Designing a minibinder against a clostridial response regulator

Our target is a response regulator from Clostridia, with this sequence: MLKTVLLIMRRASLAQGLMAKVQDAPGLQLCYEPDYANADVAIRSHLATGALLEVAEDGAQDIGFCLALCAWLREVTPHCRLMLMCPEGQAETVHRAIEAKRRGEIDDFVFYDVSLDYLAACLQSL

We start from this minibinder: HRTRRQVKEARDDALKRLADIIEELRRLRAEGGNPAALRAAEEADRETRRELRELREELLEALA

Co-folded model of the target and the binder:
Amino acid sequence: MLKTVLLIMRRASLAQGLMAKVQDAPGLQLCYEPDYANADVAIRSHLATGALLEVAEDGAQDIGFCLALCAWLREVTPHCRLMLMCPEGQAETVHRAIEAKRRGEIDDFVFYDVSLDYLAACLQSL
Amino acid sequence: HRTRRQVKEARDDALKRLADIIEELRRLRAEGGNPAALRAAEEADRETRRELRELREELLEALA
Repeated sequence: MLKTVLLIMRRASLAQGLMAKVQDAPGLQLCYEPDYANADVAIRSHLATGALLEVAEDGAQDIGFCLALCAWLREVTPHCRLMLMCPEGQAETVHRAIEAKRRGEIDDFVFYDVSLDYLAACLQSL
Repeated sequence: HRTRRQVKEARDDALKRLADIIEELRRLRAEGGNPAALRAAEEADRETRRELRELREELLEALA
């Protein structure tokens, strides 16, 4: 059975690296969506069962934006599991991600400083 | 040598401690006047983040 995980992130090079890392992994496909506003449409059209959202260190797609997006996705694509990728150096972002996981608003999160191998393993188990 | 579930539980415990430490740091910085408590909380932050990195490596090994 093929599992599709959507990569909602601004960094195309990270998305490409992850896709290359799992290209030989049976049963896992990663799809890149750089437009956060298209997240719900992309999840439905790819039949994604998981999504990884990059929380930006600066700019519009910060922790508040990503958590609001996750709340929307929980409502309209509730079977899609949600993981955030968070900048570990931003204490408020980290605190909010921990609390969001505890409250069930997201399924998990990882820090930016994880290895590509670790991140790929997380996506395989998402 | 811990199981995958045990490592995940340890990670969740460390995350809870990190959230508490972040909250304490916010309070200590807003109130001021307690530099020893501030230094202790900053050390706890660093140690808890180090623990999380170690647990991440352990979990990756358990998944391999």

All the structures here, and every verdict on whether a mutation helps binding, are computed rather than measured.

According to the prediction, our first variant, R56W with L59M, binds the target far worse than the parent sequence. Binder Trp56 gives up arginine's salt bridge to target Asp113 and adds contact with Phe111, Met59 stays against target Tyr118, and the binder shifts position. We cannot divide the blame, and we keep neither mutation.

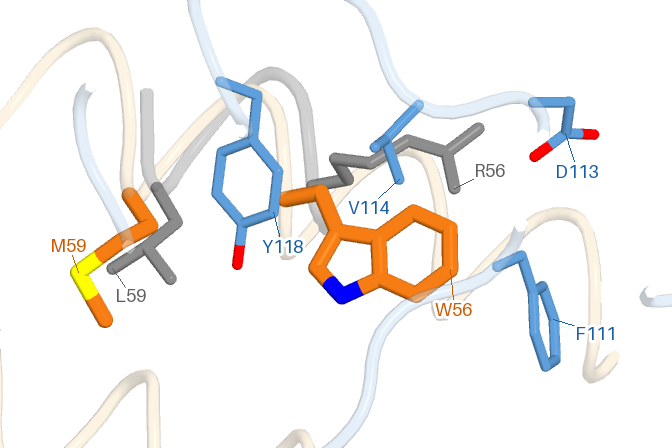
R56W and L59M beside target Phe111, Asp113, Val114 and Tyr118, with old side chains gray, new ones orange and target residues blue. These views use one predicted model apiece and draw its polar contacts as dashes; the discussion ignores those that don't recur across predictions.

In terms of predicted binding, R49N is a large step backward. Arg49, on the binder's second helix, makes a hydrogen bond to the backbone of target Glu88. With asparagine there, the binder cannot be placed reliably, perhaps because the shorter side chain cannot reach that loop.

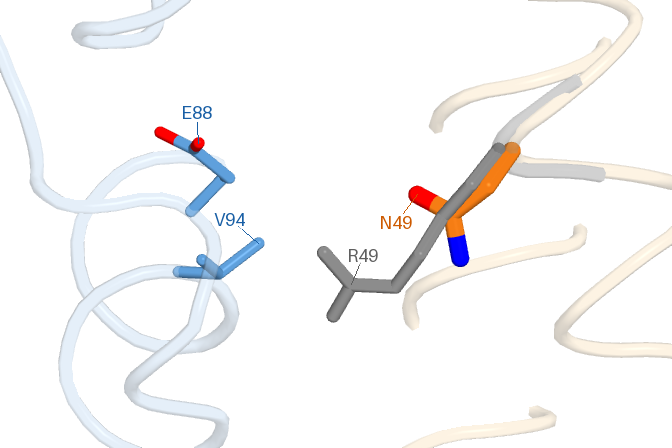
R49N, overlaid on the parent pose, with target Glu88 and Val94.

R49V is predicted to make the binder much worse at holding the target. A valine side chain cannot donate the hydrogen bond to target Glu88, and again no dependable complex emerges. Both results suggest a need for a long donor, so Arg49 stays.

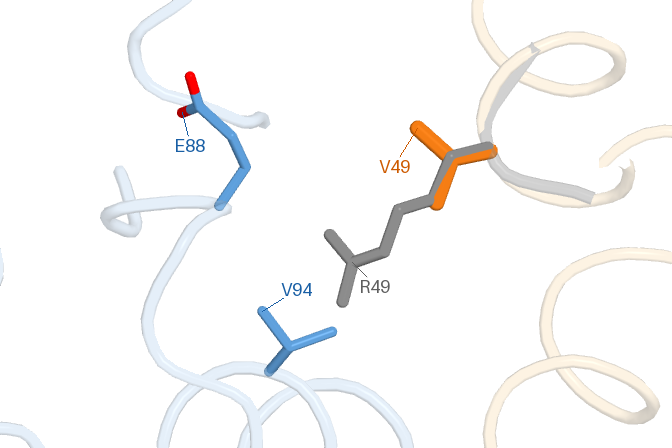
R49V, overlaid on the parent pose, with target Glu88 and Val94.

Next we modify the first helix through K16W, and the computed affinity rises. Lys16 has no lasting partner, whereas Trp16 lies against target Ile98, Lys101 and Arg102. The broad ring probably suits this patch because lysine and arginine have hydrocarbon stems that extend the isoleucine's nonpolar surface. Binder Arg11 and Glu23 also gain hydrogen bonds, to target Tyr118 and His95 respectively. This variant becomes the parent sequence.

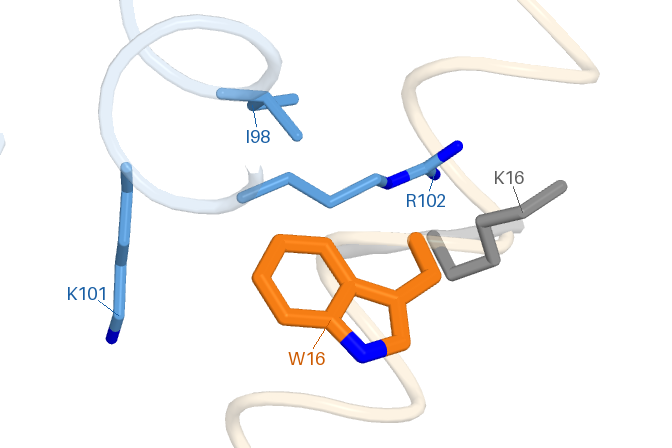
K16W beside target Ile98, Lys101 and Arg102.

Given R26D and R53Y, the binder is expected to bind about as before. It loses the salt bridge from Arg26 to target Glu92, a glancing contact from Arg53 to target Asp113, and the hydrogen bond from Arg11 to target Tyr118. These contacts appear dispensable, but the mutations are not carried forward.

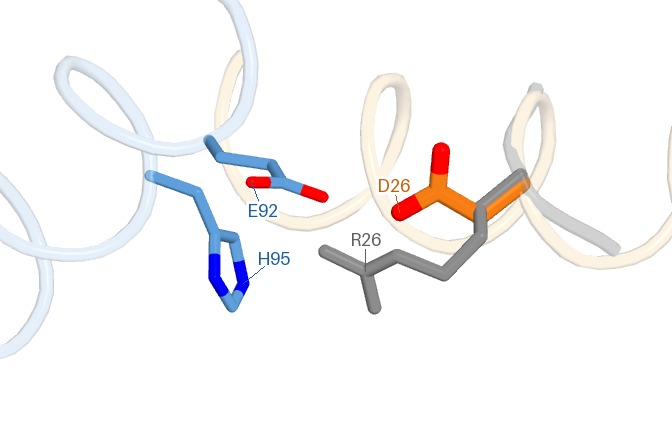
R26D beside target Glu92 and His95.

According to the prediction, the variant with R56W alone binds worse than the parent sequence. The ring keeps arginine's contacts with target Val114 and Tyr118, trading the Asp113 salt bridge for contact with Phe111. Binder Arg53 takes over that bridge, and Leu15 and Leu63 gain packing too. Extra contacts are no guarantee, then, and a bulky ring may simply fit poorly here.

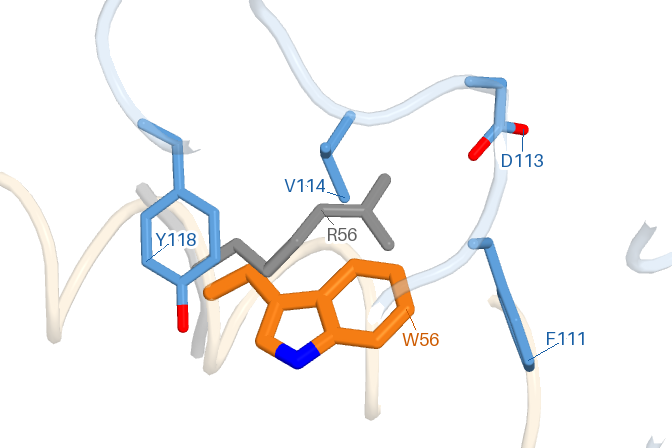
R56W beside target Phe111, Asp113, Val114 and Tyr118.

For modelled binding, W16D is a major setback. Aspartate forms a salt bridge with target Arg102, but the ring's packing across Ile98, Lys101 and Arg102 is gone. An exposed charge pair competes with water, and is apparently a poor substitute for covering that surface.

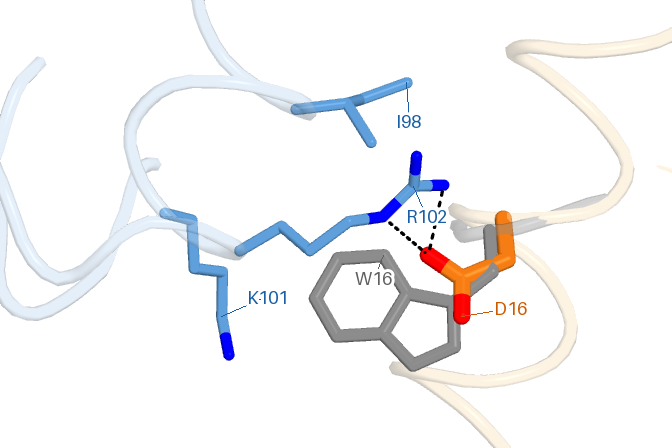
W16D beside target Ile98, Lys101 and Arg102.

W16R, the prediction says, makes the binder worse at holding the target. Like the original lysine, arginine finds no stable partner, and binder Arg11 loses its hydrogen bond to target Tyr118. Length alone seems insufficient, and a positive charge may be unwelcome beside target Lys101 and Arg102.

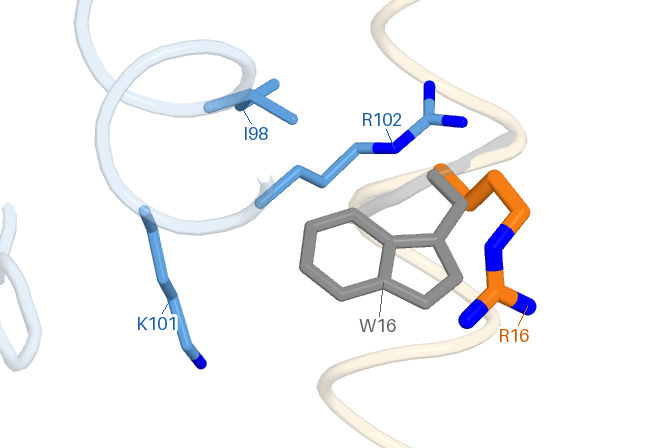
W16R beside target Ile98, Lys101 and Arg102.

When we modify the second helix through E43R, the predicted affinity holds steady. Neither side chain makes a persistent contact with the target, which probably explains why reversing the charge matters so little. The parent sequence is unchanged.

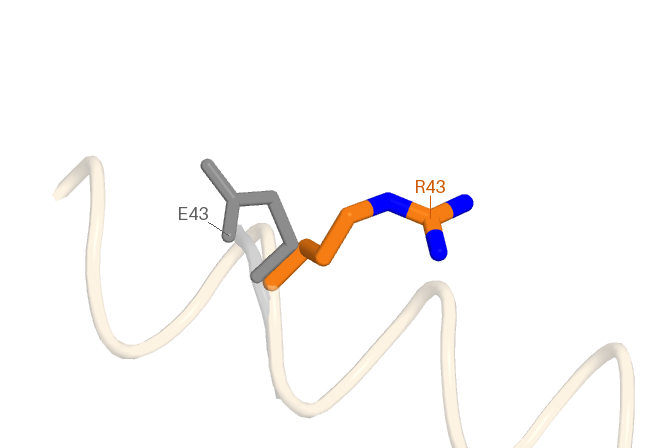
E43R, with no target residue close enough to be drawn.

Carrying R11A and R56P, the binder is expected to bind far less readily. The two arginines supply salt bridges to target Asp108 and Asp113 respectively, and both contact Tyr118. The variant has no well-defined placement. Alanine strips away a long polar side chain and proline may disrupt the second helix, so either could be responsible.

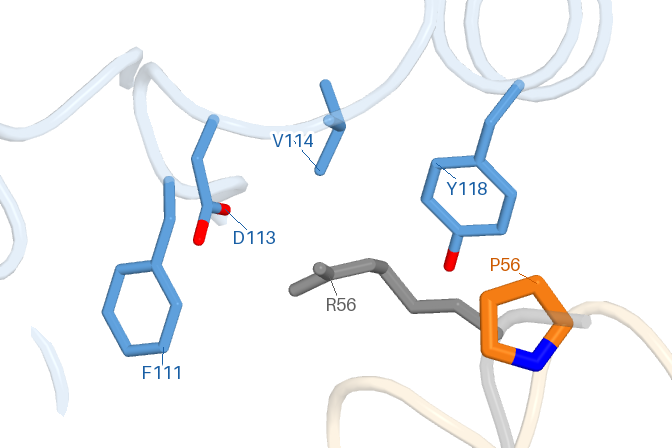
R56P, overlaid on the parent pose, with target Phe111, Asp113, Val114 and Tyr118.

The variant with A19Q and I22M is predicted to bind far worse than the parent sequence. Binder Ala19 sits against target Ile98, and Ile22 against target Ala91, Val94 and His95. After the change, the docking is uncertain. Longer side chains may crowd the closely meeting helices, though we cannot single out either mutation.

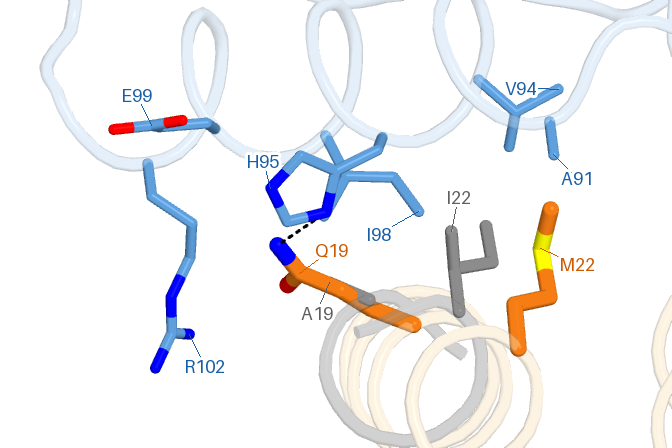
A19Q and I22M beside target Ala91, Val94, His95 and Ile98.

In terms of computed binding, W16E is a long step backward. Glutamate only grazes target Arg102, where tryptophan also covers Ile98 and Lys101. Side chains of both charges now trail the ring, which points to packing as what this position supplies. We keep Trp16.

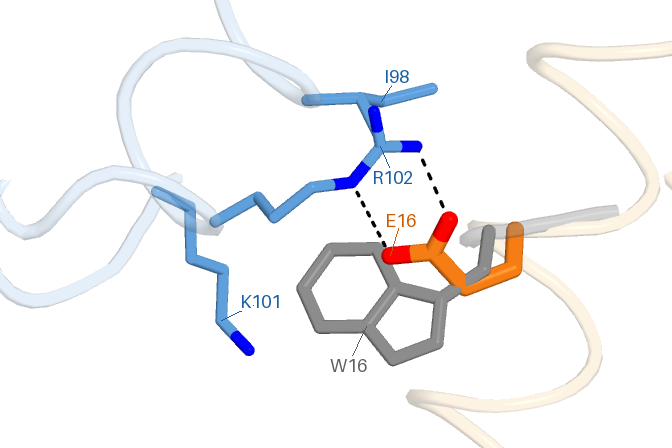
W16E beside target Ile98, Lys101 and Arg102.

According to the prediction, I22T with R49P makes the binder much worse at holding the target, and leaves no trustworthy arrangement to inspect. Threonine offers less nonpolar surface to target Ala91, Val94 and His95. Proline removes the hydrogen bond donor for target Glu88 and may bend the binder's helix. Either mutation, or both, could account for the loss.

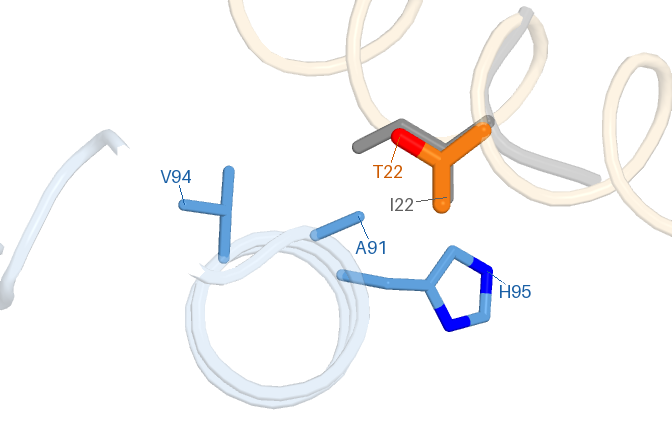
I22T, overlaid on the parent pose, with target Ala91, Val94 and His95.

We now introduce D12A and L52K, and the modelled affinity falls sharply. In the parent sequence, Asp12 forms a salt bridge with target Lys101, and Leu52 brushes target Phe111. The variant settles into no convincing complex. Deleting the bridge and putting a charge near a nonpolar ring are both plausible causes.

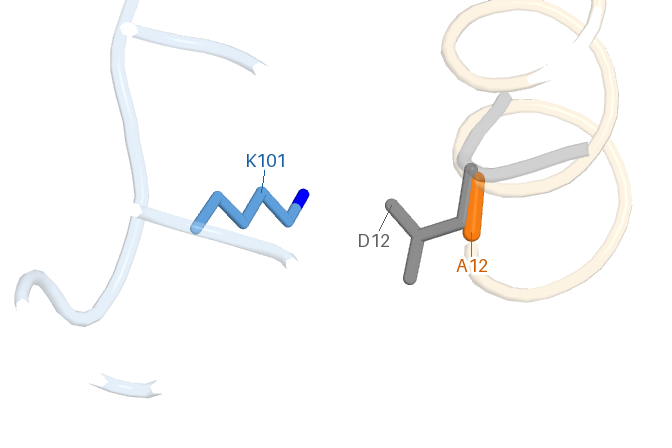
D12A, overlaid on the parent pose, with target Lys101.

With R56Y, the binder is expected to bind less readily. Tyrosine still rests on target Val114 and Tyr118 but has no salt bridge to Asp113, while binder Leu15 gains contact with target Lys101. As with tryptophan, the inference is that this position is ill suited to a large aromatic.

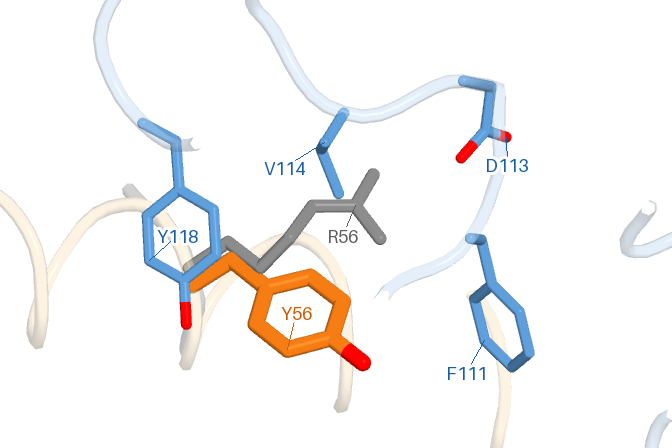
R56Y beside target Phe111, Asp113, Val114 and Tyr118.

According to the prediction, the L63A variant binds about as well as the parent sequence. Leu63, in the binder's tail, only skims target Ala121, and alanine loses even that. The position seems peripheral, and we leave it as leucine.

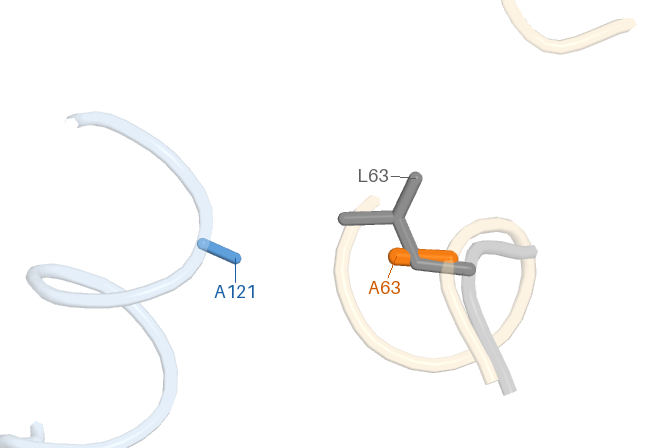
L63A beside target Ala121.

In terms of predicted binding, L59W is an improvement over the parent sequence. Leu59, on the second helix, reaches only target Tyr118, while tryptophan stretches along that target helix to Ala121 and Ser125. The wider coverage probably explains the gain, although other contacts rearrange: binder Arg11 moves its hydrogen bond from target Tyr118 to the backbone of Phe109, and Leu60 leaves target Asp117. We carry Trp59 forward.

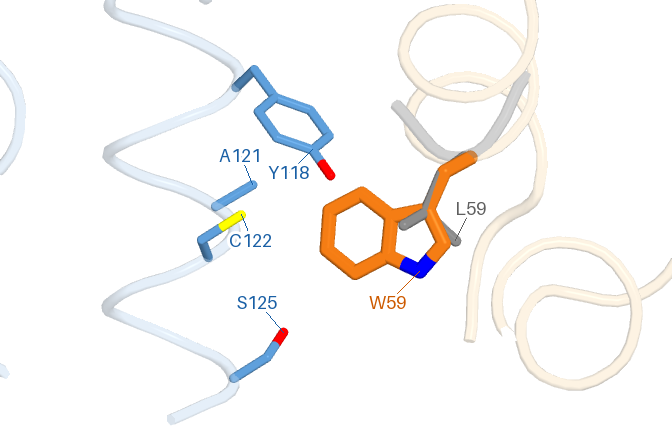
L59W beside target Tyr118, Ala121, Cys122 and Ser125.

Together, E43R and R56E are predicted to make the binder better at holding the target. Arg43 has no steady partner. Glu56 stays on target Tyr118 but loses Val114 and the Asp113 salt bridge, while binder Leu52 settles against target Phe111 and Leu60 regains target Asp117. Since E43R alone is neutral in an earlier parent sequence, R56E is the likelier cause, though its own contacts do not explain the gain. Both mutations join the parent sequence.

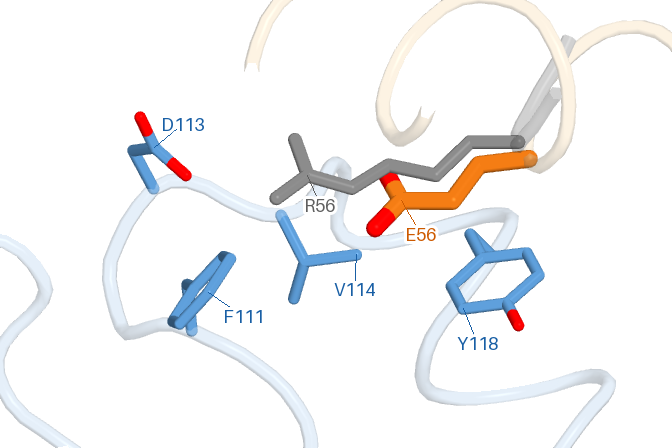
R56E beside target Phe111, Asp113, Val114 and Tyr118.

When we modify the first helix through R11M, the computed affinity falls steeply. Methionine touches target Tyr118 but cannot replace the salt bridge to Asp108 or the hydrogen bond to the Phe109 backbone. The binder shifts, pulling its Leu15 off target Ile98 and its Trp16 off target Lys101 and Arg102. Arg11 appears to hold the helix in register, so it stays.

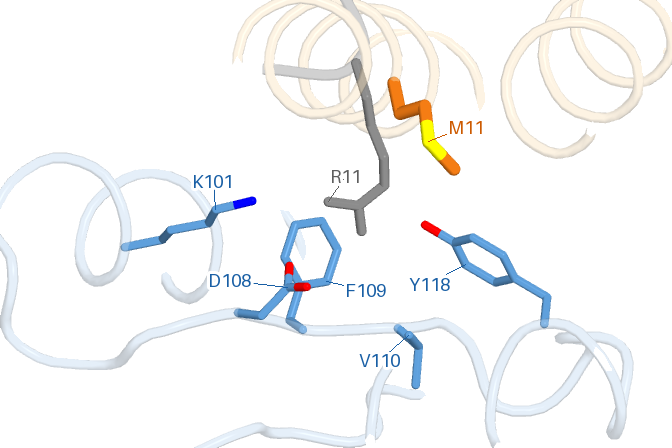
R11M beside target Lys101, Asp108, Phe109 and Tyr118.

The best design overall therefore carries K16W, E43R, R56E and L59W. It is predicted to bind far better than the start, through a confidently modelled interface. Here is its sequence: HRTRRQVKEARDDALWRLADIIEELRRLRAEGGNPAALRAAERADRETRRELRELEEEWLEALA

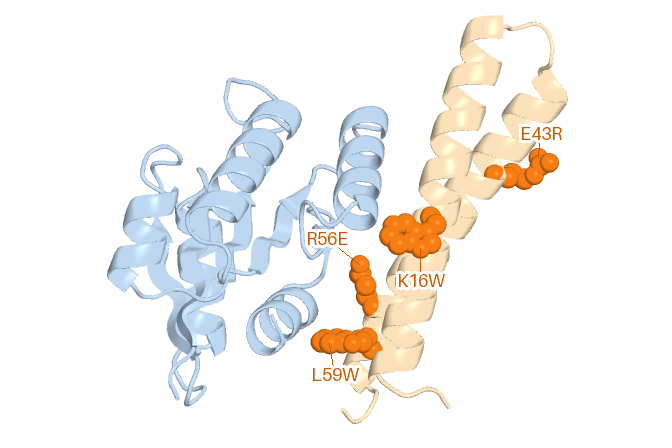
The whole final complex, with the target pale blue, the binder pale orange and the side chains that differ from the start as orange spheres.

So what does this target want? On the binder's first helix, the predictions favor arginine at 11, anchored to target Asp108 and Phe109, and tryptophan at 16, covering target Ile98, Lys101 and Arg102. Binder Leu15, Leu18, Ala19 and Ile22 form a nonpolar face against the same target helix, and Asp12 pairs with target Lys101, although none of these is tested alone.

On the second helix, they favor arginine at 49 to reach the backbone of target Glu88, and tryptophan at 59 over target Tyr118 and Ala121, with leucines at 52 and 60 alongside. At 56, glutamate, tested together with Arg43, comes out ahead of arginine.

The predictions argue against charged residues at 16, large aromatics at 56, short side chains at 49 and the loss of Arg11. Helical prolines and longer side chains at 19 and 22 also look risky, on the evidence of paired mutations. And salt bridges deserve to be judged individually: the one to target Asp108 appears to help set the pose, while those to Glu92 and Asp113 seem expendable.